Target, restriction endonuclease subunit S from an unclassified Olsenella (possibly a single domain): MKIEDICTRICSGGTPKSGKAEYYENGTIPWLNTKEINFNRIQATETFITEEGLNNSSAKWIKPHAVIVAMYGATAGRVAVAETPLTTNQACCNLEVDETIADYRYIYYWGWYRFSVPFSLGCKG

Starting nanobody (VHH): EVQLVESGGGLVQTGDSLRLSCAASGSTSRFIFAAWFRQAPGKQRELVARVMEKLPPAYADFAKVRFTISRDTAKQTVYLQMSSLRPEDTAVYYCAVPDYLDDYWGQGTQVTVSS

Predicted complex (target, then binder):
């Protein structure tokens, strides 16, 4: 069974233009960066974006219980799981597990095993 | 509830070996997966090794040659055999056992490798 067969969606996130303060200031939408991914359960994010930032980028709402994998650089292969609705930057690969087929906790723990070795995910923004 | 207790750390010299142990108590039927992490001062915790029932062990690149994870399910214990230790291996070593409701972490055992 392949990972895509047990997910409702596999997608990356997006980054609203950093020079536009209206995309970030007073934002209430949780927006996850890969530095926050380190084999943990995500209850809150350090950064937030606005509705305008969300609407003018590839950022998108990710369902709770999604398994999130850092894709690039020194953090590549680190895994987390969303415990609350959130959005992510484009360096996150978000595996929205179909909970009618699989238990997201097993996918998260399997990720601790699988994604710490070289990997390729079909994750697109 | 699962409790994890690490032991076997200490002060050693470059080139020495140590065997770390992680003993689990409480719910014995939930010891399907185990991992070792380490955290050096001022750094984020990093994965060292993990074992999952029926799958071969997996290692971080720095540990691949020098460290061996193993499991004794009868004793509810996971081991990390470390050889050819270097000063950069100095860290607090934690074991972790994910469970259905929560991730369980030990309190850690200090490993200090002097030059």
């Amino acid at each position: 069974m392949k990972i895509e067969d047990i997910c409702t969606r596999i997608c990356s996130g997006g980054t609203p233009k950093s020079g536009k303060a209206e995309y970030y200031e007073n934002g209430t939408i949780p927006w996850l960066n890969t530095k926050e991914i380190n084999f943990n359960r995500i209850q809150a994010t350090e950064t937030f974006i606005t509705e305008e930032g969300l609407n003018n980028s590839s950022a998108k709402w990710i369902k709770p219980h999604a398994v999130i994998v850092a894709m690039y650089g020194a953090t590549a292969g680190r895994v987390a799981v969303a415990e609350t609705p959130l959005t992510t930057n484009q360096a996150c690969c978000n595996l929205e597990v179909d909970e009618t087929i699989a238990d997201y906790r097993y996918i998260y723990y399997w990720g601790w095993y699988r994604f710490s070795v070289p990997f390729s995910l079909g994750c697109k923004g | 509830e699962v409790q994890l207790v690490e032991s076997g750390g200490g002060l050693v010299q470059t080139g020495d070996s140590l065997r770390l142990s992680c003993a689990a108590s409480g719910s014995t039927s939930r010891f399907i997966f185990a991992a070792w992490f380490r955290q050096a001062p001022g750094k984020q915790r990093e994965l060292v090794a993990r074992v999952m029932e029926k799958l071969p062990p997996a290692y971080a690149d720095f540990a691949k040659v020098r460290f061996t994870i193993s499991r004794d399910t009868a004793k509810q214990t996971v081991y990390l055999q470390m050889s050819s230790l270097r000063p950069e291996d100095t860290a607090v070593y934690y074991c972790a056992v994910p469970d259905y409701l929560d991730d369980y972490w030990g309190q850690g055992t200090q490993v200090t490798v002097s030059s």

The site centred on a helical stretch of the target rich in aromatic residues, including Tyr106, Tyr108, Tyr109, Trp110, Trp112 and Tyr113. Arg105 lay in the same stretch, Arg41 on a strand and Phe39 in a loop. The nanobody approached with all three CDRs and part of its framework. Numbering runs sequentially along each chain and follows no antibody scheme.

All structures and binding effects here were computed and would need experiments to confirm them. Each mutant was compared with the parent sequence, meaning the best design up to that point.

## Pro56 to Val with Asp103 to Glu

The binder's Pro56, in CDR2, hydrogen-bonded through its backbone to the target's Tyr113. Asp103, in CDR3, formed a salt bridge with target Arg41 and a hydrogen bond with Tyr108. Once Val56 and Glu103 were introduced, the nanobody became a weaker binder in the prediction, and the parent sequence was kept. No reliable bound structure emerged, and the loss could not be assigned to either mutation alone.

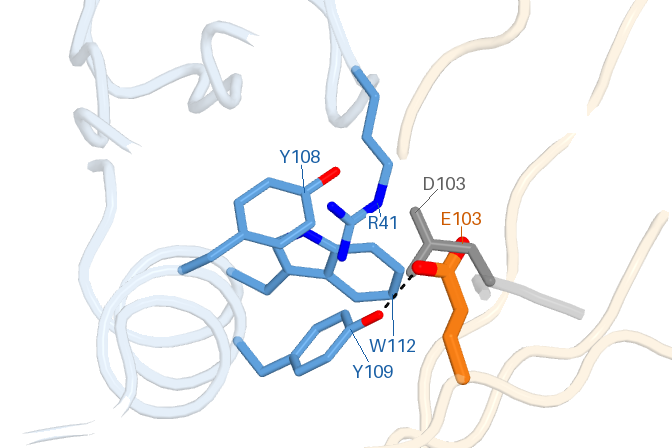
Asp103 to Glu near target Arg41, Tyr108, Tyr109 and Trp112, with the old side chain gray, the new one orange and target residues blue. In every panel, a dashed line is a polar contact in that particular model; the description keeps to bonds found in a majority of the models.

## Leu101 to Tyr with Asp102 to Tyr

In CDR3, Leu101 had no consistent contact with the target, and Asp102 only grazed its Arg41 and Tyr109. Given tyrosine at both positions, the mutant was expected to surpass the parent sequence in binding, and it became the new parent. Each tyrosine merely brushed Arg41, so the contacts did little to explain the gain or to show which mutation mattered.

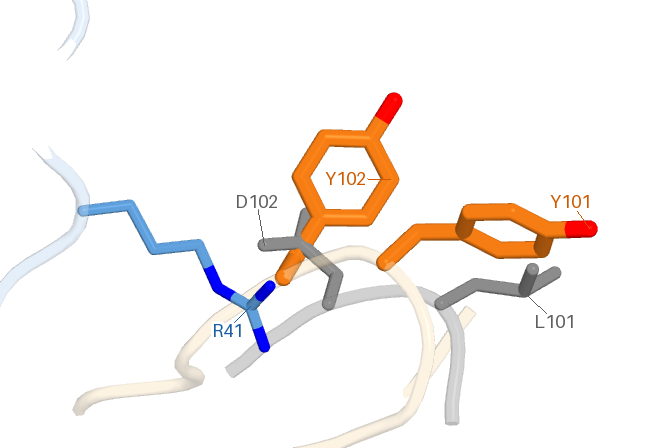
Leu101 to Tyr and Asp102 to Tyr beside target Arg41.

## Asp103 to Glu

The binder's Asp103 now lay against target Arg41, Tyr108 and Trp112, with its salt bridge and hydrogen bond intact. Predicted binding after Asp103 to Glu alone was much weaker, and the mutation was dropped. The mutant could not be placed on the target with confidence. Glutamate keeps the charge but adds a methylene, which suggested that the carboxylate had to sit at just the right distance to engage both Arg41 and Tyr108.

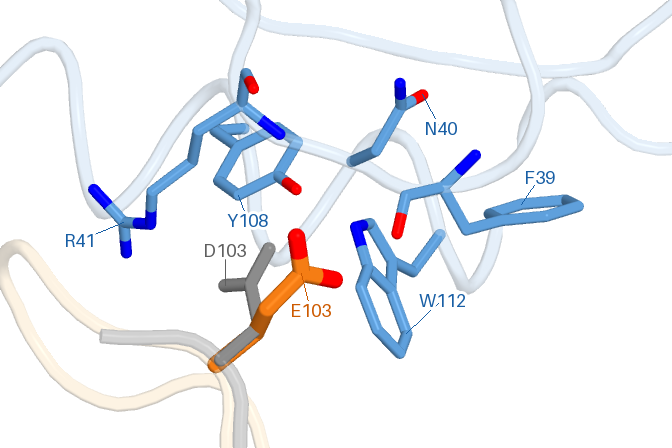
Asp103 to Glu, overlaid on the parent's pose, with target Phe39, Asn40, Arg41, Tyr108 and Trp112.

## Asp103 to Val

The same binder aspartate, paired with target Arg41 and Tyr108, was changed to valine. Taken on its own, this mutation appeared to strongly disfavor modelled binding and was discarded. Again there was no dependable pose. Valine is close to aspartate in size but can form neither a salt bridge nor a side-chain hydrogen bond, so compactness alone was evidently insufficient.

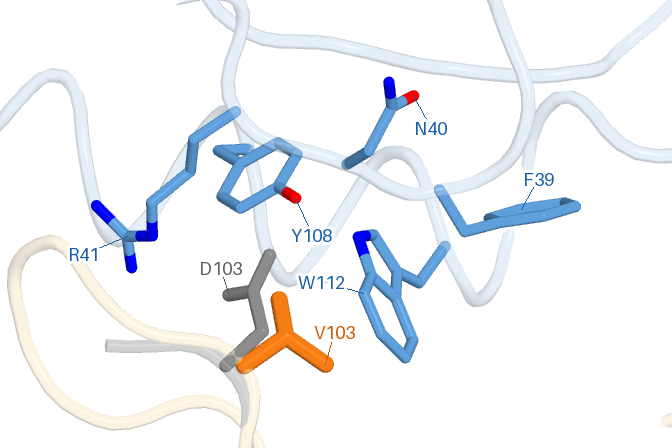
Asp103 to Val, overlaid on the parent's pose, with target Phe39, Asn40, Arg41, Tyr108 and Trp112.

## Pro56 to Leu

The binder's Pro56 met the target through its backbone hydrogen bond to Tyr113. Computed binding after Pro56 to Leu deteriorated, so proline stayed. Leu56 kept that bond and binder Ala35 gained contact with target Trp112, but binder Arg50 lost a hydrogen bond to target Ser116. Proline restricts the backbone and may have helped hold CDR2 in shape, which would also fit the earlier mutant containing Val56.

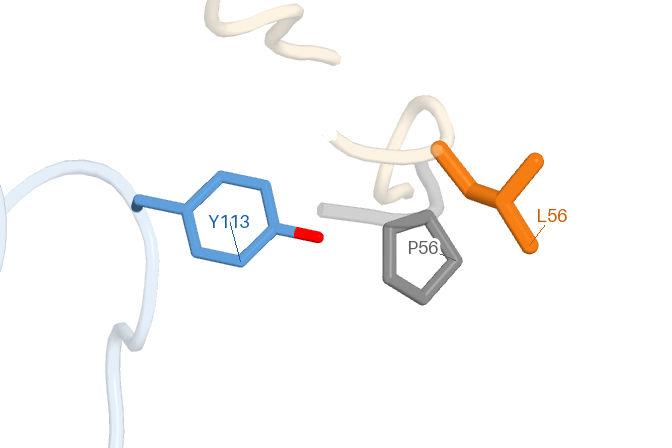
Pro56 to Leu beside target Tyr113.

## Arg50 to Lys with Asp103 to Lys

Arg50, in CDR2, rested on the target's Tyr113 and hydrogen-bonded to that residue's backbone and to Ser116. Asp103 held target Arg41 and Tyr108. Lysine at both positions, compared with the parent sequence, produced far looser predicted binding, and neither was retained. No convincing complex was found. Lys103 would put a positive charge beside Arg41, and Lys50 lacks arginine's flat, multi-donor guanidinium group. Since other replacements of Asp103 were damaging by themselves, the result said little about position 50.

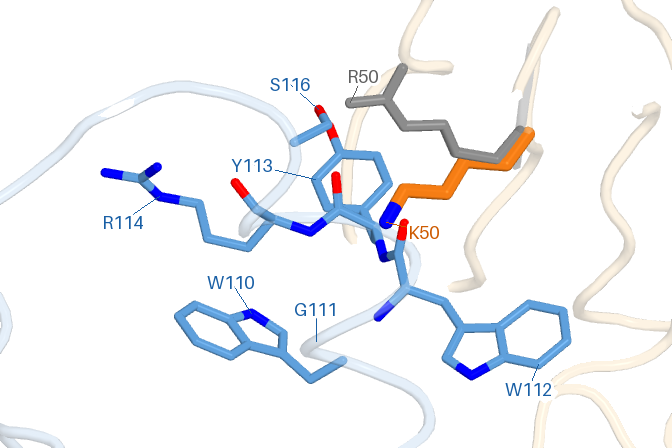
Arg50 to Lys, overlaid on the parent's pose, with target Trp110, Gly111, Trp112, Tyr113, Arg114 and Ser116.

## Phe33 to Ile

Phe33, in CDR1, leaned against the target's Trp112 and Tyr113. Once isoleucine was introduced, the nanobody was predicted to be a much tighter binder, and this mutant became the parent sequence. Ile33 kept those partners and also reached Tyr109. Binder Ala35 gained contact with target Trp112, and binder Leu55 with Trp110, although the bond from Arg50 to target Ser116 disappeared. The smaller, branched side chain probably fitted among the target's rings better than another ring did, letting its neighbours settle closer.

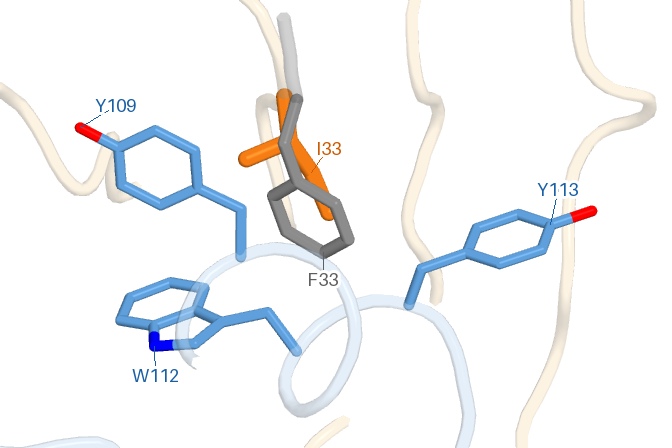
Phe33 to Ile with target Tyr109, Trp112 and Tyr113.

## Ala96 to Met

Ala96, at the base of CDR3, touched the target's Trp112. Given Ala96 to Met, the mutant was expected to fall far short of the parent sequence in binding, and it was set aside. It yielded no trustworthy pose. Binder Ile33, Ala35, Phe37, Pro98 and Trp105 also surrounded Trp112, so methionine probably took up space that the target's indole ring needed.

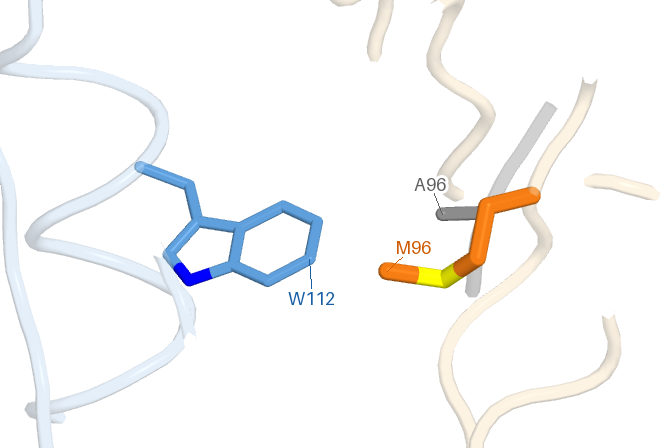
Ala96 to Met beside target Trp112.

## Leu55 to Tyr

Leu55, in CDR2, lay against the target's Trp110 and Tyr113. Predicted binding after Leu55 to Tyr was about the same, and the parent sequence stood. Tyr55 touched the same residues and added no hydrogen bond. The position seemed to have room for either an aliphatic or an aromatic side chain.

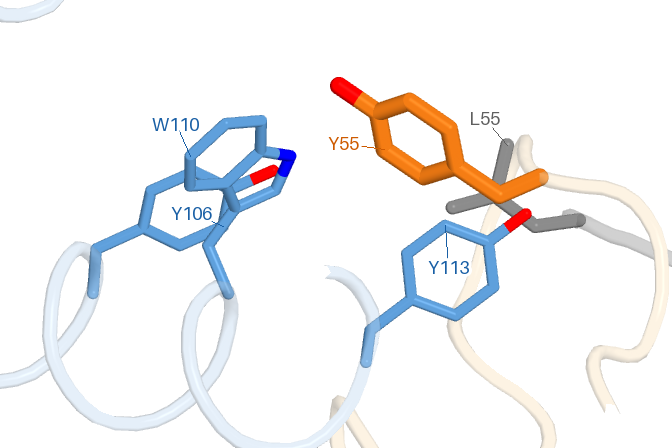
Leu55 to Tyr with target Tyr106, Trp110 and Tyr113.

## Asp99 to Asn

Asp99, in CDR3, made backbone hydrogen bonds to the target's Arg41 and Tyr109. Taken on its own, Asp99 to Asn appeared to sharply disfavor computed binding, so aspartate was kept. Asn99 preserved those bonds, leaving the loss unexplained by direct contacts. The negative charge may have mattered at longer range, given the target's Arg41 and Arg105, or may have supported the loop's shape.

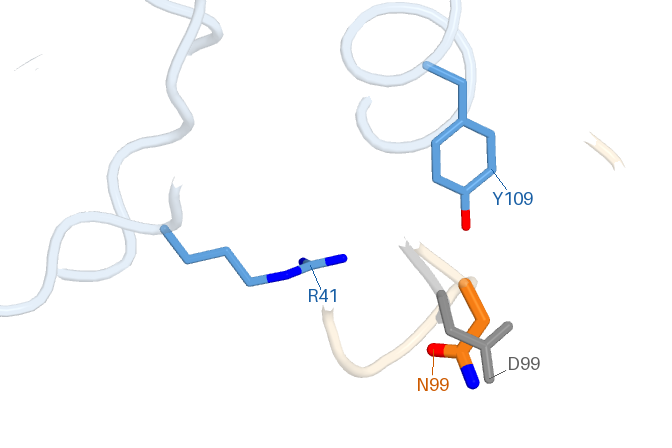
Asp99 to Asn with target Arg41 and Tyr109.

## Tyr100 to Gly

Tyr100, in CDR3, rested on the target's Arg105 and hydrogen-bonded through its backbone to Arg105 and Tyr109. Modelled binding after Tyr100 to Gly improved, making this mutant the parent sequence. Backbone bonds to target Arg41 and Tyr109 now came from Gly100, while Asp99 gave up its own. Binder Tyr101 gained a backbone bond to Arg41 and took over the contact with Arg105, and binder Met52 reached Tyr109. Glycine's flexibility probably let the loop rearrange, with the neighbouring tyrosine standing in for the lost ring.

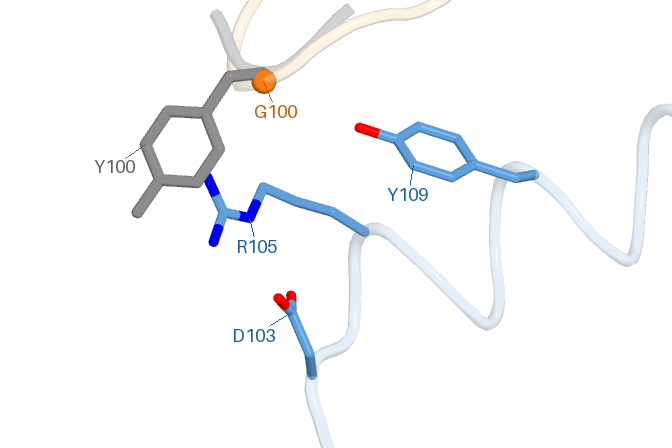
Tyr100 to Gly with the target's Asp103, Arg105 and Tyr109.

## Pro98 to Glu

Pro98, in CDR3, nestled against the target's Tyr108, Tyr109 and Trp112. Pro98 to Glu, compared with the parent sequence, produced much looser predicted binding and was not adopted. Glu98 formed a salt bridge with Arg41 and both touched and hydrogen-bonded to Tyr109, but no longer met Tyr108 or Trp112. Binder Leu47 and Arg50 gained contact with target Phe115, and Arg50 with Trp112. Meanwhile, binder Ile33 lost Tyr113, and Met52 and Leu55 lost Trp110. The new interactions apparently could not make up for the disturbed fit around proline's compact, nonpolar ring.

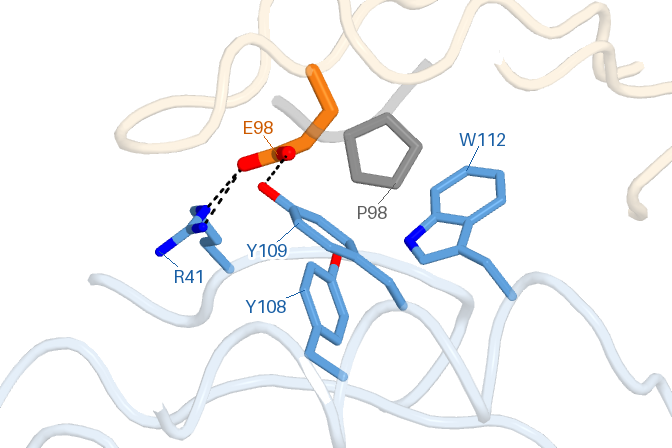
Pro98 to Glu with target Arg41, Tyr108, Tyr109 and Trp112.

## Ile32 to Asp

Ile32, in CDR1, sat against the target's Tyr106 and Tyr109. Once aspartate was introduced, the nanobody became a far weaker binder in the model, and isoleucine was retained. Asp32 made no lasting contact, and binder Met52 lost Tyr109, though binder Asp103 gained contact with Trp112. A short, charged side chain prefers water and was probably a poor cover for the tyrosine rings.

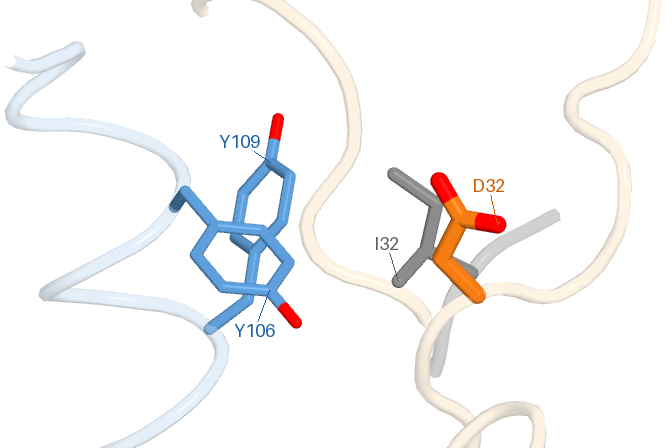
Ile32 to Asp with target Tyr106 and Tyr109.

## Tyr101 to Thr

The binder's Tyr101 lay on target Arg105 and made a backbone hydrogen bond to Arg41. Given Tyr101 to Thr, the mutant was expected to bind far less well than the parent sequence, which remained in place. The nanobody adopted a different pose, with Thr101 only skimming the target's Ala59. Threonine lacks a broad ring to lay against arginine, a role that may have grown in importance once Tyr100 was gone.

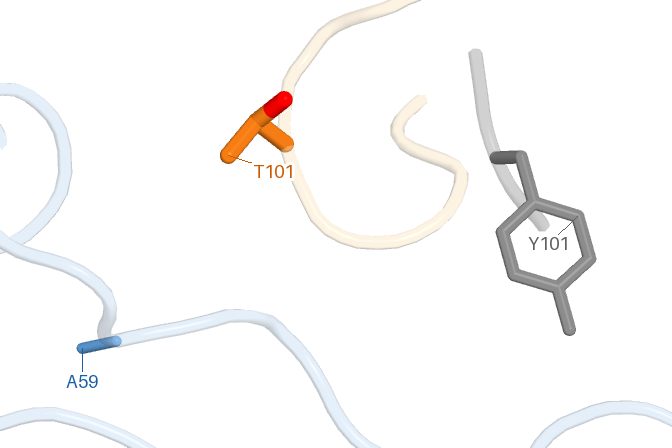
Tyr101 to Thr near target Ala59, with the parent binder overlaid on the mutant's pose.

## Arg50 to Tyr with Pro98 to Tyr

The binder's Arg50 rested on target Tyr113 and hydrogen-bonded to the backbone of Trp112 and Tyr113. Pro98 fitted against target Tyr108, Tyr109 and Trp112. Predicted binding after both were changed to tyrosine was much weaker, and the pair was rejected. The bound arrangement was too uncertain to interpret. Tyr50 may have lost arginine's hydrogen bonds, and Tyr98 may have crowded a space suited to proline, but their effects could not be separated.

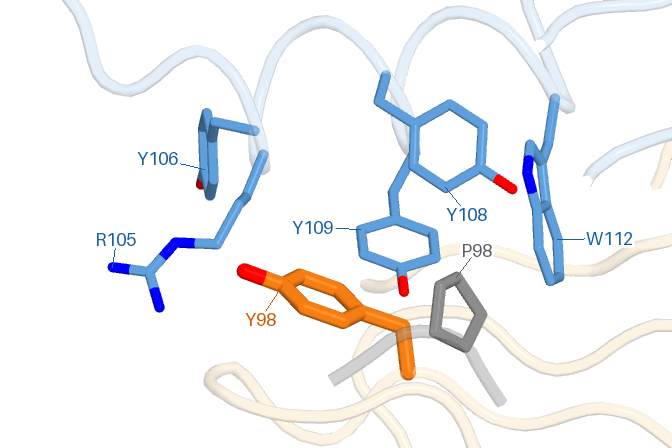
Pro98 to Tyr with target Arg105, Tyr106, Tyr108, Tyr109 and Trp112.

## Leu55 to Tyr with Tyr102 to Asp

The binder's Leu55 contacted target Trp110 and Tyr113, while Tyr102 only brushed Arg41. Taken together, Leu55 to Tyr and the return of Tyr102 to Asp appeared neutral for modelled binding, and the parent sequence was unchanged. Each new residue kept its predecessor's partners, though binder Met52 lost target Tyr109. Since Tyr55 alone had been neutral in an earlier parent, position 102 probably contributed little here.

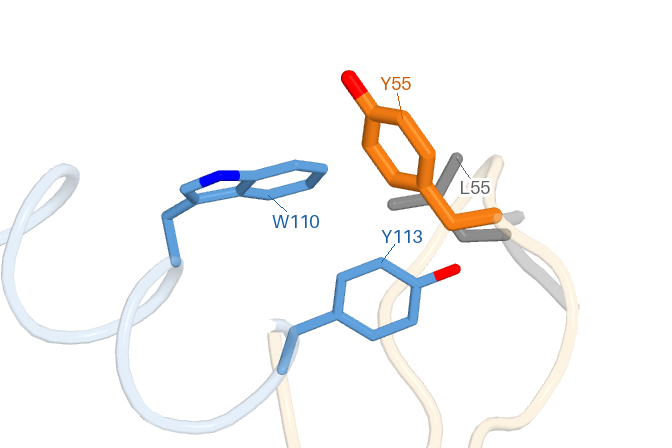
Leu55 to Tyr with target Trp110 and Tyr113.

## Leu55 to Tyr in the Gly100 background

Leu55, still against the target's Trp110 and Tyr113, was changed to tyrosine with binder Tyr102 left in place. Computed binding after this mutation remained comparable, so leucine stayed. Tyr55 again met the same residues, supporting the view that the ring offered nothing beyond leucine's nonpolar contact.

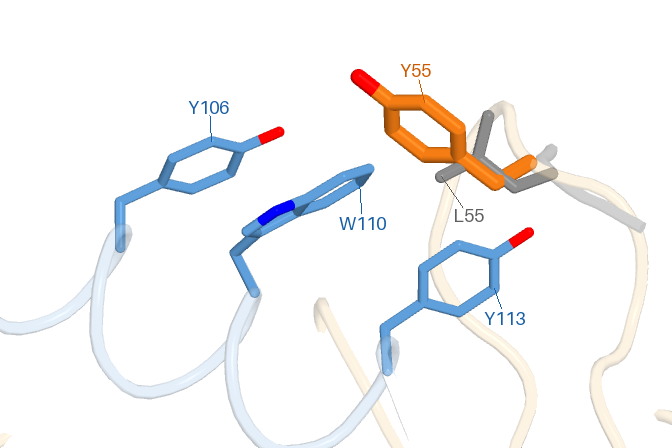
Leu55 to Tyr with target Tyr106, Trp110 and Tyr113.

## The best design and what the predictions favored

The best design carried Phe33 to Ile, Tyr100 to Gly, Leu101 to Tyr and Asp102 to Tyr. It was predicted to bind far better than the starting nanobody, with a confidently modelled interface.

Final sequence: EVQLVESGGGLVQTGDSLRLSCAASGSTSRFIIAAWFRQAPGKQRELVARVMEKLPPAYADFAKVRFTISRDTAKQTVYLQMSSLRPEDTAVYYCAVPDGYYDYWGQGTQVTVSS

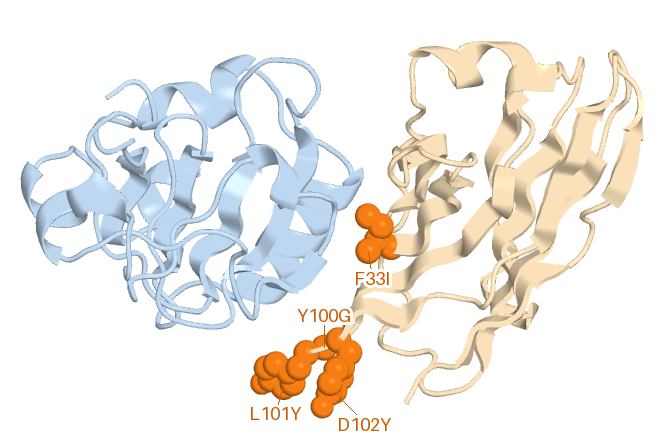
The final complex, with the target pale blue, the binder pale orange and side chains that differ from the start shown as orange spheres.

Against the target's aromatic helix, the predictions favored compact, nonpolar binder side chains: Ile32 on Tyr106 and Tyr109, Ile33 on Tyr109, Trp112 and Tyr113, Ala96 on Trp112, and Pro98 on Tyr108, Tyr109 and Trp112. They also preferred proline at binder position 56. Binder Phe37, Leu47, Met52 and Trp105 supplied further packing, and Arg50 bonded to the target's backbone, but none of these was tested alone.

Near the target's Arg41 and Arg105, the predictions favored a CDR3 with aspartate at 99, a flexible glycine at 100, tyrosine at 101 to lie on Arg105, and aspartate at 103 to engage Arg41 and Tyr108. Binder position 55 accepted leucine or tyrosine, and 102 seemed to accept tyrosine or aspartate.

The changes to avoid, by these predictions, were added bulk at binder position 96, acidic residues at 32 or 98, threonine at 101, and even the conservative replacements of Asp99 by Asn and Asp103 by Glu.